Side-chain swaps in a nanobody designed against a Streptomyces DUF4097 protein

The target, a DUF4097 family beta strand repeat-containing protein from Streptomyces or possibly one domain of it, had the sequence: MAAETSSGAIDLTPAAAQSVRAKTSNGSITVTVPKAHYRVSAETSNGDKHLGVVQDPAGRYRLDLTTSKGDITAKTA

The starting binder, a nanobody (VHH), had the sequence: QVQLQESGGGLVQAGGSLRLSCAAAGRTSSILWQGWFRQAPGKEREFVGTMNMRSGSIYYADSVKGRFIISRDNAKNTVYLQMNSLKPEDTAVYYCAADGEDSFSGGPYDYWGQGTQVTVSS

The predicted pose of the binder on its target:
Amino acid sequence: MAAETSSGAIDLTPAAAQSVRAKTSNGSITVTVPKAHYRVSAETSNGDKHLGVVQDPAGRYRLDLTTSKGDITAKTA
Amino acid sequence: QVQLQESGGGLVQAGGSLRLSCAAAGRTSSILWQGWFRQAPGKEREFVGTMNMRSGSIYYADSVKGRFIISRDNAKNTVYLQMNSLKPEDTAVYYCAADGEDSFSGGPYDYWGQGTQVTVSS
């Protein structure tokens, strides 16, 4: 699943565990995912990261979440 | 496409050191994760350590923390595994693995090298 914008918040809630890519420049990113092991790459220049998923560098699914201004939240459903 | 080639394996005495190299070729700018796995005879392949190529964050399996160091040379598109204080239980085939932005769903890592043998004798 992928979403990209130049501005605005991204809010994704996939029904099944899967890799997610979300990129914006001005806005917060929220992803709500099923419980699974995720390889998390979350980057923001001017925001906080709230990562409430199981982070596993050997995990099956990738969360690739990038913004410049805004918070990044990854949580389980 | 990404191609990975490991090198630097060999025979070493317990307590010794080796440095493995993993050179990447092809669409190397798409690599987000590049790391190391190993497989000993009769065992499942296990995670050793990996680097997030965007942030530079490095993660290790508990069994190698403090002994193994991952580093990179971006000019050579190469990731290294410095293995120190080697033990006989570190004997395995070591595989380089990478995952990129164009990774397909369902798999942990999409690209794998052929492996390099590391043997630690007592």

The site comprised target strands bearing R21, R39, S41, E43, R62, D64 and T66, together with the loop from P57 to R60. The nanobody's CDR3 lay against the arginines, its CDR1 and CDR2 reached across the strands, and its framework residues F37 and F47 rested on the loop. Residues are numbered sequentially along each chain, not by an antibody scheme.

All structures and binding outcomes described here were computed, and none was measured in the laboratory. Each mutant was made from, and compared with, the best design at that point, termed the parent sequence. Swaps always refer to nanobody residues.

(1) With the Y59V swap in CDR2, the complex was predicted to hold together about as well as before. The tyrosine had packed against target P57, and valine did the same. A smaller nonpolar side chain apparently sufficed to cover the proline ring, but it offered no advantage, and the parent sequence was kept.

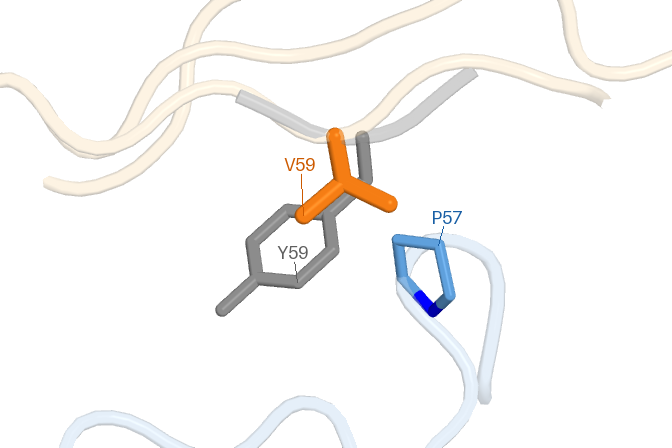
Y59V beside target P57, with the old side chain in gray, the new one in orange and target residues in blue. These views use one predicted model apiece and draw its polar contacts as dashes; some don't hold up in repeat predictions, and the text doesn't count them.

(2) The F104L mutant in CDR3, set against the parent sequence, was a stronger predicted binder. Phenylalanine had made no consistent contact, and leucine only grazed target R21. Nearby, nanobody S105 gained a hydrogen bond to the backbone of target M1, and the backbone hydrogen bond to target R39 passed from nanobody P108 to G107. The benefit may therefore have come from the way CDR3 settled around the smaller side chain. This mutant became the parent sequence.

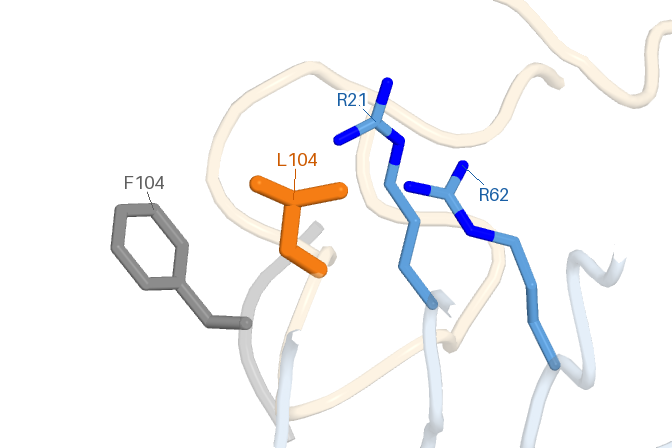
F104L near target R21 and R62, with the old binder laid onto the new pose.

(3) The D99M mutant's modelled binding fell far below that of the parent sequence. This CDR3 aspartate had formed salt bridges with target R39 and R62, whereas the mutant could not be placed reliably on the target. Methionine has no charge to offer the arginines, which probably explains the loss. The swap was discarded.

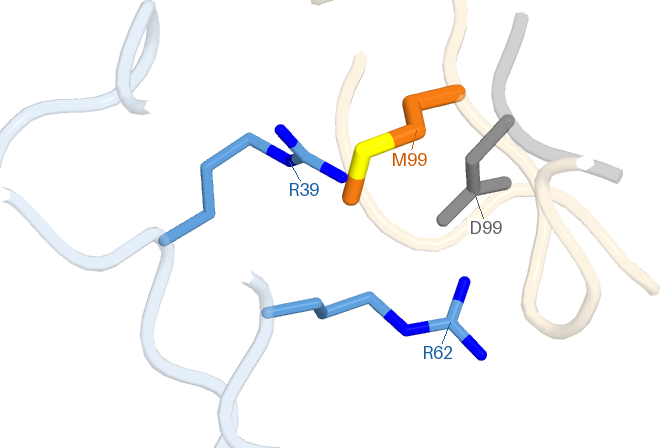
D99M with target R39 and R62.

(4) With W33F in CDR1 and R54N in CDR2 applied together, predicted binding was reduced. The tryptophan had packed against target R39 and R62, while phenylalanine lay against R39, V40 and S41. The arginine had formed a salt bridge with target D64 and a hydrogen bond with T66, but the shorter, neutral asparagine merely brushed S41 and D64. Contacts in CDR3 also shifted. Losing the charge pair was a plausible cause, although the effects of the swaps could not be separated. Neither was retained.

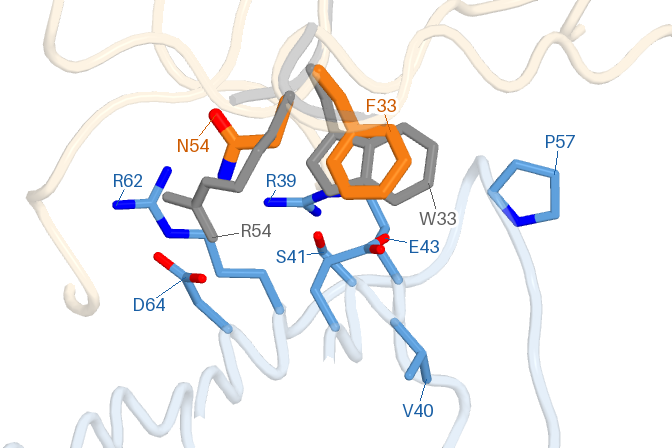
W33F and R54N among target R39, V40, S41, E43, P57, R62 and D64.

(5) The G107S mutant in CDR3 was expected to bind less tightly than the parent sequence. The glycine backbone had hydrogen-bonded to target R39, whereas serine made only a glancing contact with R60. Nanobody G100 gained a backbone hydrogen bond to target R62, but S105 lost its bond to M1. Glycine permits close approaches and backbone angles that other residues disfavor, and the loop may have needed that freedom. Glycine was kept.

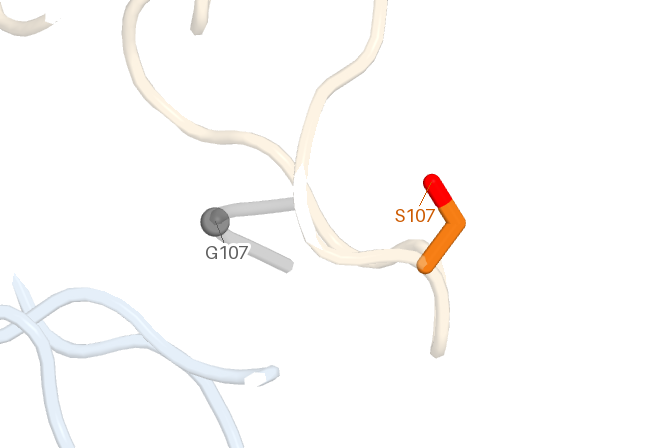
G107S, with the old binder laid onto the new pose and no target residue near enough to be drawn.

(6) Owing to T50I in CDR2, the modelled complex weakened greatly. Threonine had packed against target P57, and with isoleucine no dependable binding pose emerged. Both side chains are beta-branched, but isoleucine is larger and lacks the hydroxyl. It may have crowded the proline or disturbed the nanobody's own packing, though the contacts did not establish either. The parent sequence stood.

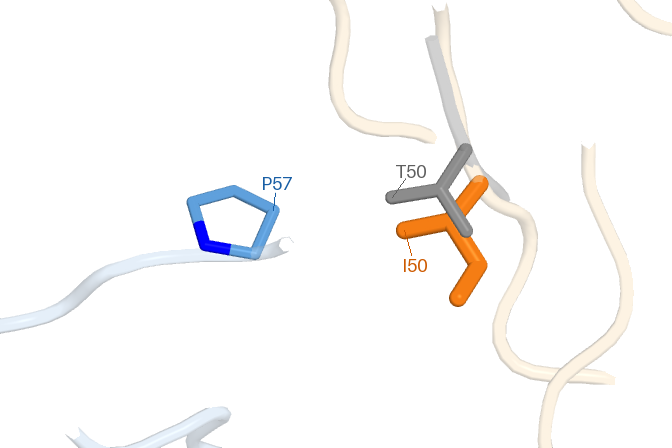
T50I beside target P57.

(7) The mutant combining D99L and P108G in CDR3 was predicted to be a much weaker binder than the parent sequence, and its position on the target was uncertain. It gave up the aspartate's salt bridges to target R39 and R62, along with a proline that lightly touched R39 and R60. Charge loss would be consistent with D99M, but exchanging a rigid proline for glycine could also have loosened the loop. Both swaps were dropped.

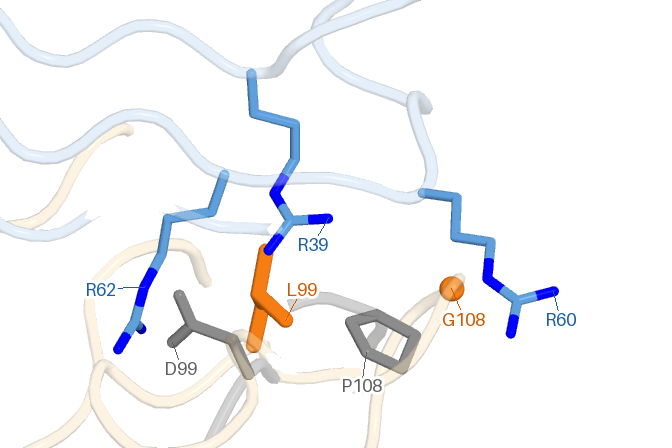
D99L and P108G near target R39, R60 and R62, with the mutant laid onto the earlier design's pose.

(8) The G106N mutant in CDR3 outperformed the parent sequence in predicted binding. Glycine had scarcely reached target S19, whereas asparagine hydrogen-bonded to that residue's side chain and backbone and packed against target Y61. An amide can both donate and accept hydrogen bonds, which probably suited this polar edge of the site. Nanobody S103 also engaged target R62, and L104 packed against M1, while the contacts of nanobody L32 with R62 and S105 with M1 were lost. The new parent sequence carried F104L and G106N.

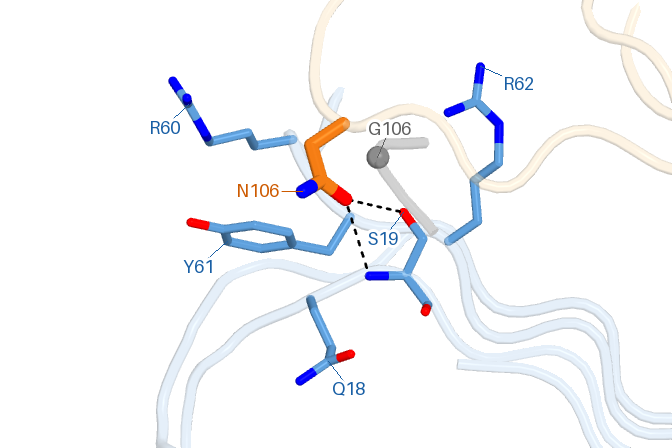
G106N among target Q18, S19, R60, Y61 and R62.

(9) With G107D and Y109A applied in CDR3, binding was predicted to be sharply reduced, and no reliable pose was found. The glycine backbone had hydrogen-bonded to target R39 and to the backbone of R60. The tyrosine had packed against R39 and hydrogen-bonded to the backbone of target P57, a reach that alanine lacks. Either swap could have been responsible, and adding an acid near the arginines evidently did not compensate. Neither was carried forward.

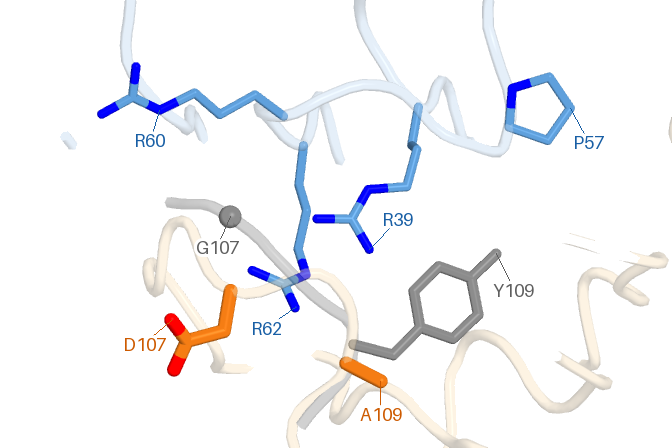
G107D and Y109A with target R39, P57, R60 and R62.

(10) The P108R mutant in CDR3 was expected to bind far less tightly than the parent sequence. Proline had only skimmed target R39 and R62, yet its replacement left the complex without a well-defined pose. Its value may have lain in shaping the loop, and a positive charge among the target's arginines could have added repulsion. Proline was retained.

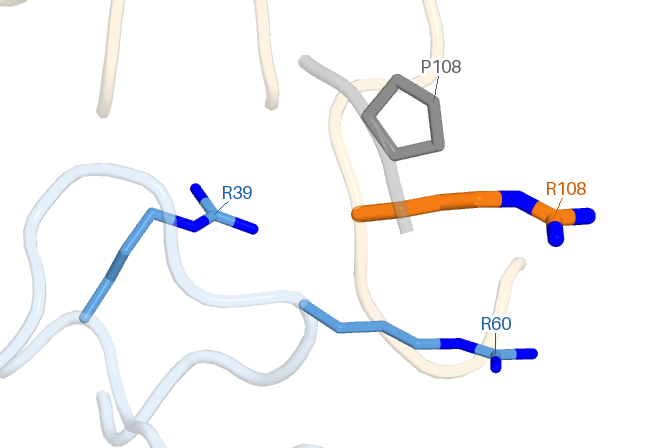
P108R near target R39 and R60.

(11) Owing to S103N in CDR3, the predicted complex weakened. Serine had both hydrogen-bonded to and packed against target R62, whereas asparagine bonded to it only through the backbone. Nanobody S105 also lost a hydrogen bond to R62, L104 moved from target M1 to S19, and E101 gained a backbone hydrogen bond to target R21. In this background, the new contacts apparently did not repay the looser hold on R62. The parent sequence was unchanged.

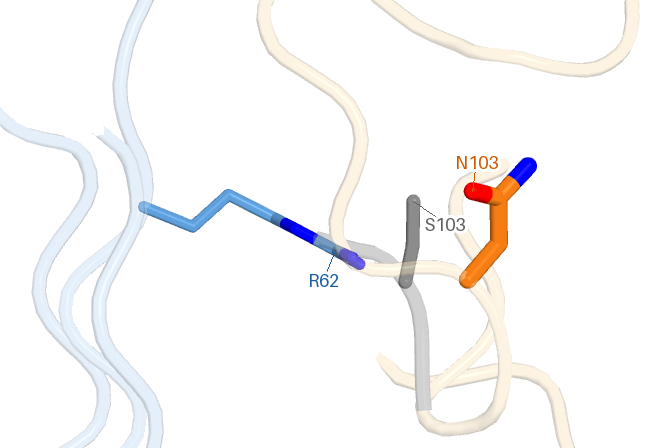
S103N beside target R62.

(12) The D110E mutant in CDR3, set against the parent sequence, was a roughly equivalent binder in the model. Aspartate had formed a salt bridge with target R62, which the longer glutamate hardly contacted, and nanobody S103 and S105 lost their hydrogen bonds to the same arginine. The contacts did not explain why these losses cost so little. The swap was not adopted at this step.

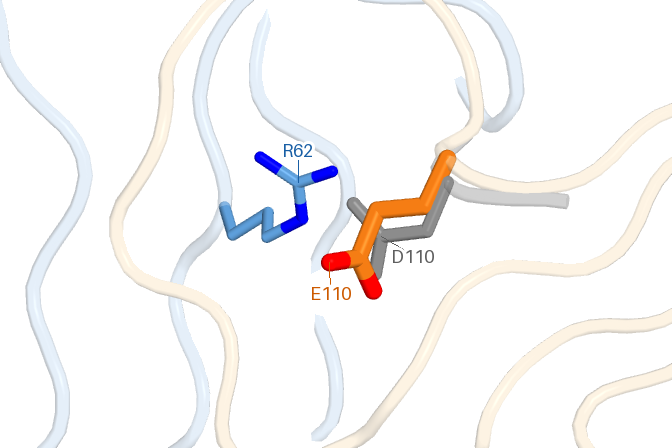
D110E beside target R62.

(13) The D99W mutant fell far short of the parent sequence in predicted binding. A bulky, neutral ring replaced the carboxylate that bridged target R39 and R62, and again no trustworthy pose resulted. Methionine, leucine (alongside P108G) and tryptophan differed in shape but all lacked the charge, making the lost salt bridges the likeliest common cause. Aspartate was kept.

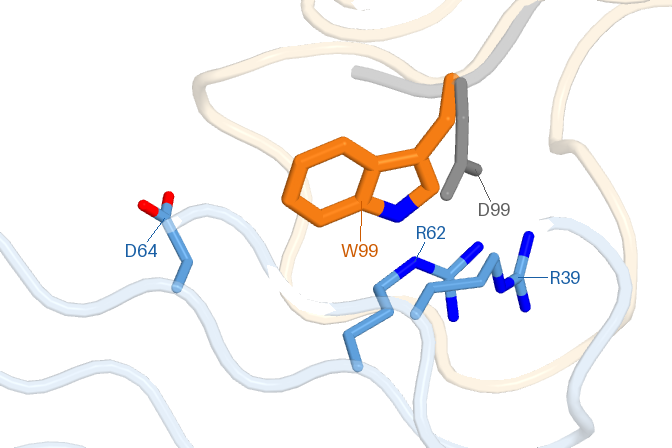
D99W near target R39, R62 and D64, with the mutant laid onto the earlier design's pose.

(14) With S103N and D110E applied together, predicted binding was enhanced. The serine's hydrogen bond and the aspartate's salt bridge to target R62 both disappeared, leaving N103 in marginal contact and E110 with no stable partner. Nanobody E101 and G107 gained backbone hydrogen bonds to target R21 and R62, respectively, while the contacts of nanobody T50 with P57, L104 with M1 and S105 with R62 were lost.

Against the same parent sequence, S103N alone had been unfavorable and D110E about neutral, so the gain belonged to the pair. Together they may have let CDR3 reseat and hold R62 through its backbone. This mutant became the parent sequence.

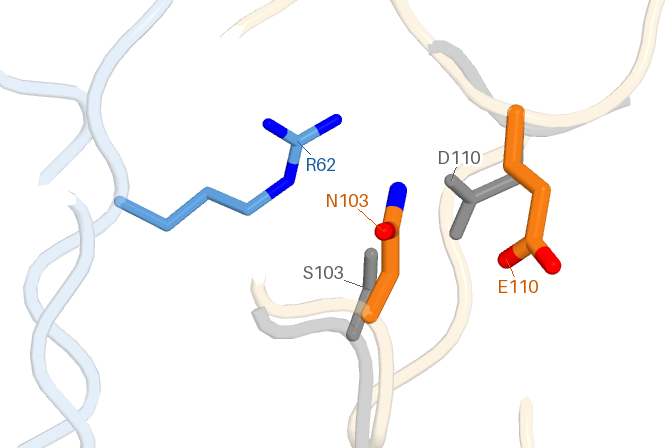
S103N and D110E around target R62.

(15) The mutant carrying Y59M in CDR2 and P108Q in CDR3 was expected to bind much less tightly than the parent sequence. Methionine still packed against target P57, and glutamine kept the proline's backbone hydrogen bond to target R62. Nanobody G107 lost its bond to R62, while W33 and T50 gained packing against target S41 and P57, respectively. These modest shifts did not account for so large a decline. The earlier results with Y59V and P108R cast suspicion on the loss of proline, without proving it responsible. Both swaps were rejected.

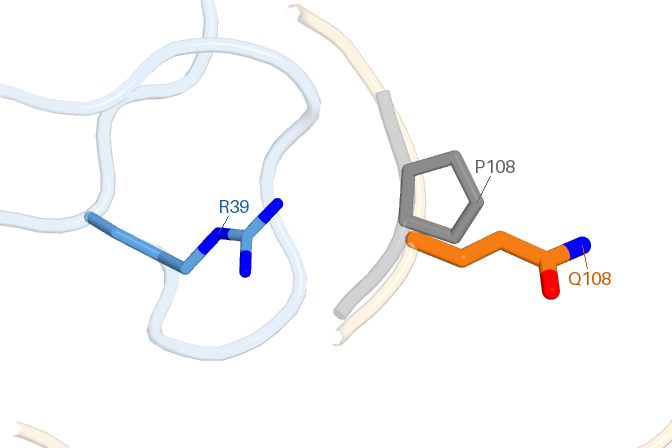
P108Q near target R39.

(16) Owing to N52V in CDR2, the modelled complex weakened severely. Asparagine had hydrogen-bonded to target S41, whereas valine only brushed V40 and S41. New contacts of nanobody L32 with target D64, and of nanobody S55 with target E43, did not make up the difference. The S41 hydroxyl probably needed a polar partner, and asparagine was retained.

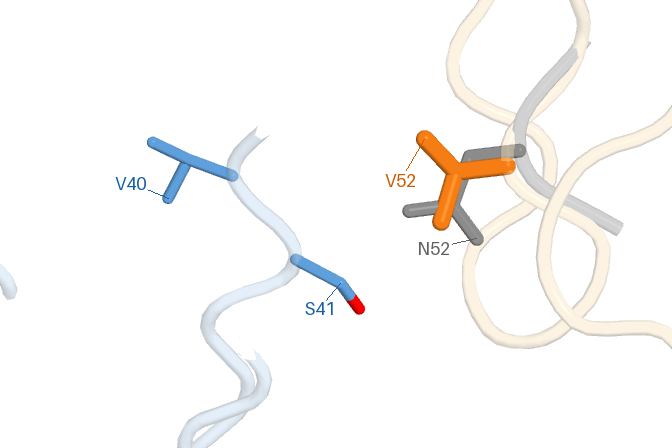
N52V beside target V40 and S41.

(17) The G107L mutant in CDR3, set against the parent sequence, was a far weaker predicted binder. The glycine backbone had hydrogen-bonded to target R39, R62 and the backbone of R60, and leucine preserved only the bond to R62. Nanobody Y109 gained a hydrogen bond to R39, but F37 lost its packing against target A58 and L104 against R21. As with serine, a side chain here seemed to keep the loop from lying close to the target. The swap was discarded.

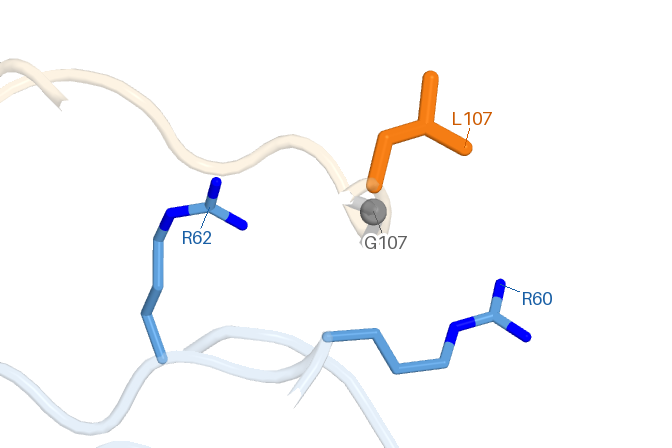
G107L near target R60 and R62.

The best design overall was mutant 14, which carried S103N, F104L, G106N and D110E, all in CDR3. It was predicted to bind far better than the starting nanobody, with a confidently modelled interface, and had the sequence: QVQLQESGGGLVQAGGSLRLSCAAAGRTSSILWQGWFRQAPGKEREFVGTMNMRSGSIYYADSVKGRFIISRDNAKNTVYLQMNSLKPEDTAVYYCAADGEDNLSNGPYEYWGQGTQVTVSS

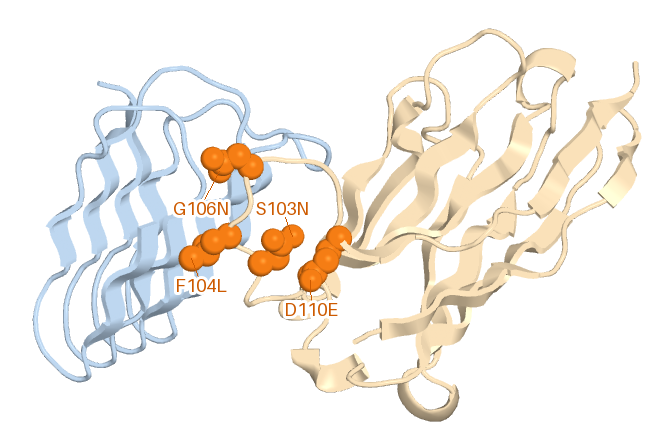
The final complex, with the target in pale blue, the nanobody in pale orange and the side chains that differ from the start as orange spheres.

Taken together, the predictions favored a binder that met target R39 and R62 with an aspartate at nanobody position 99 and with the closely laid backbone of CDR3, including glycine at 107 and proline at 108. They favored polar amides opposite the target's serines, with nanobody N52 facing S41 and N106 facing S19. Leucine was preferred to phenylalanine at 104, and N103 and E110 helped only as a pair. Near target P57, threonine was preferred to isoleucine at 50, while 59 accepted tyrosine or valine.

The best model also kept nanobody W33 and Y109 against target R39, and nanobody R54 paired with target D64, although these were only changed in double mutants. The packing of nanobody F37 and F47 on the target loop and the salt bridge from nanobody D102 to target R21 went untested. The changes to avoid, according to the predictions, were a nonpolar residue at 99 or 52, a side chain at 107, added hydrophobic bulk at 50, and replacement of the proline at 108, most clearly by arginine.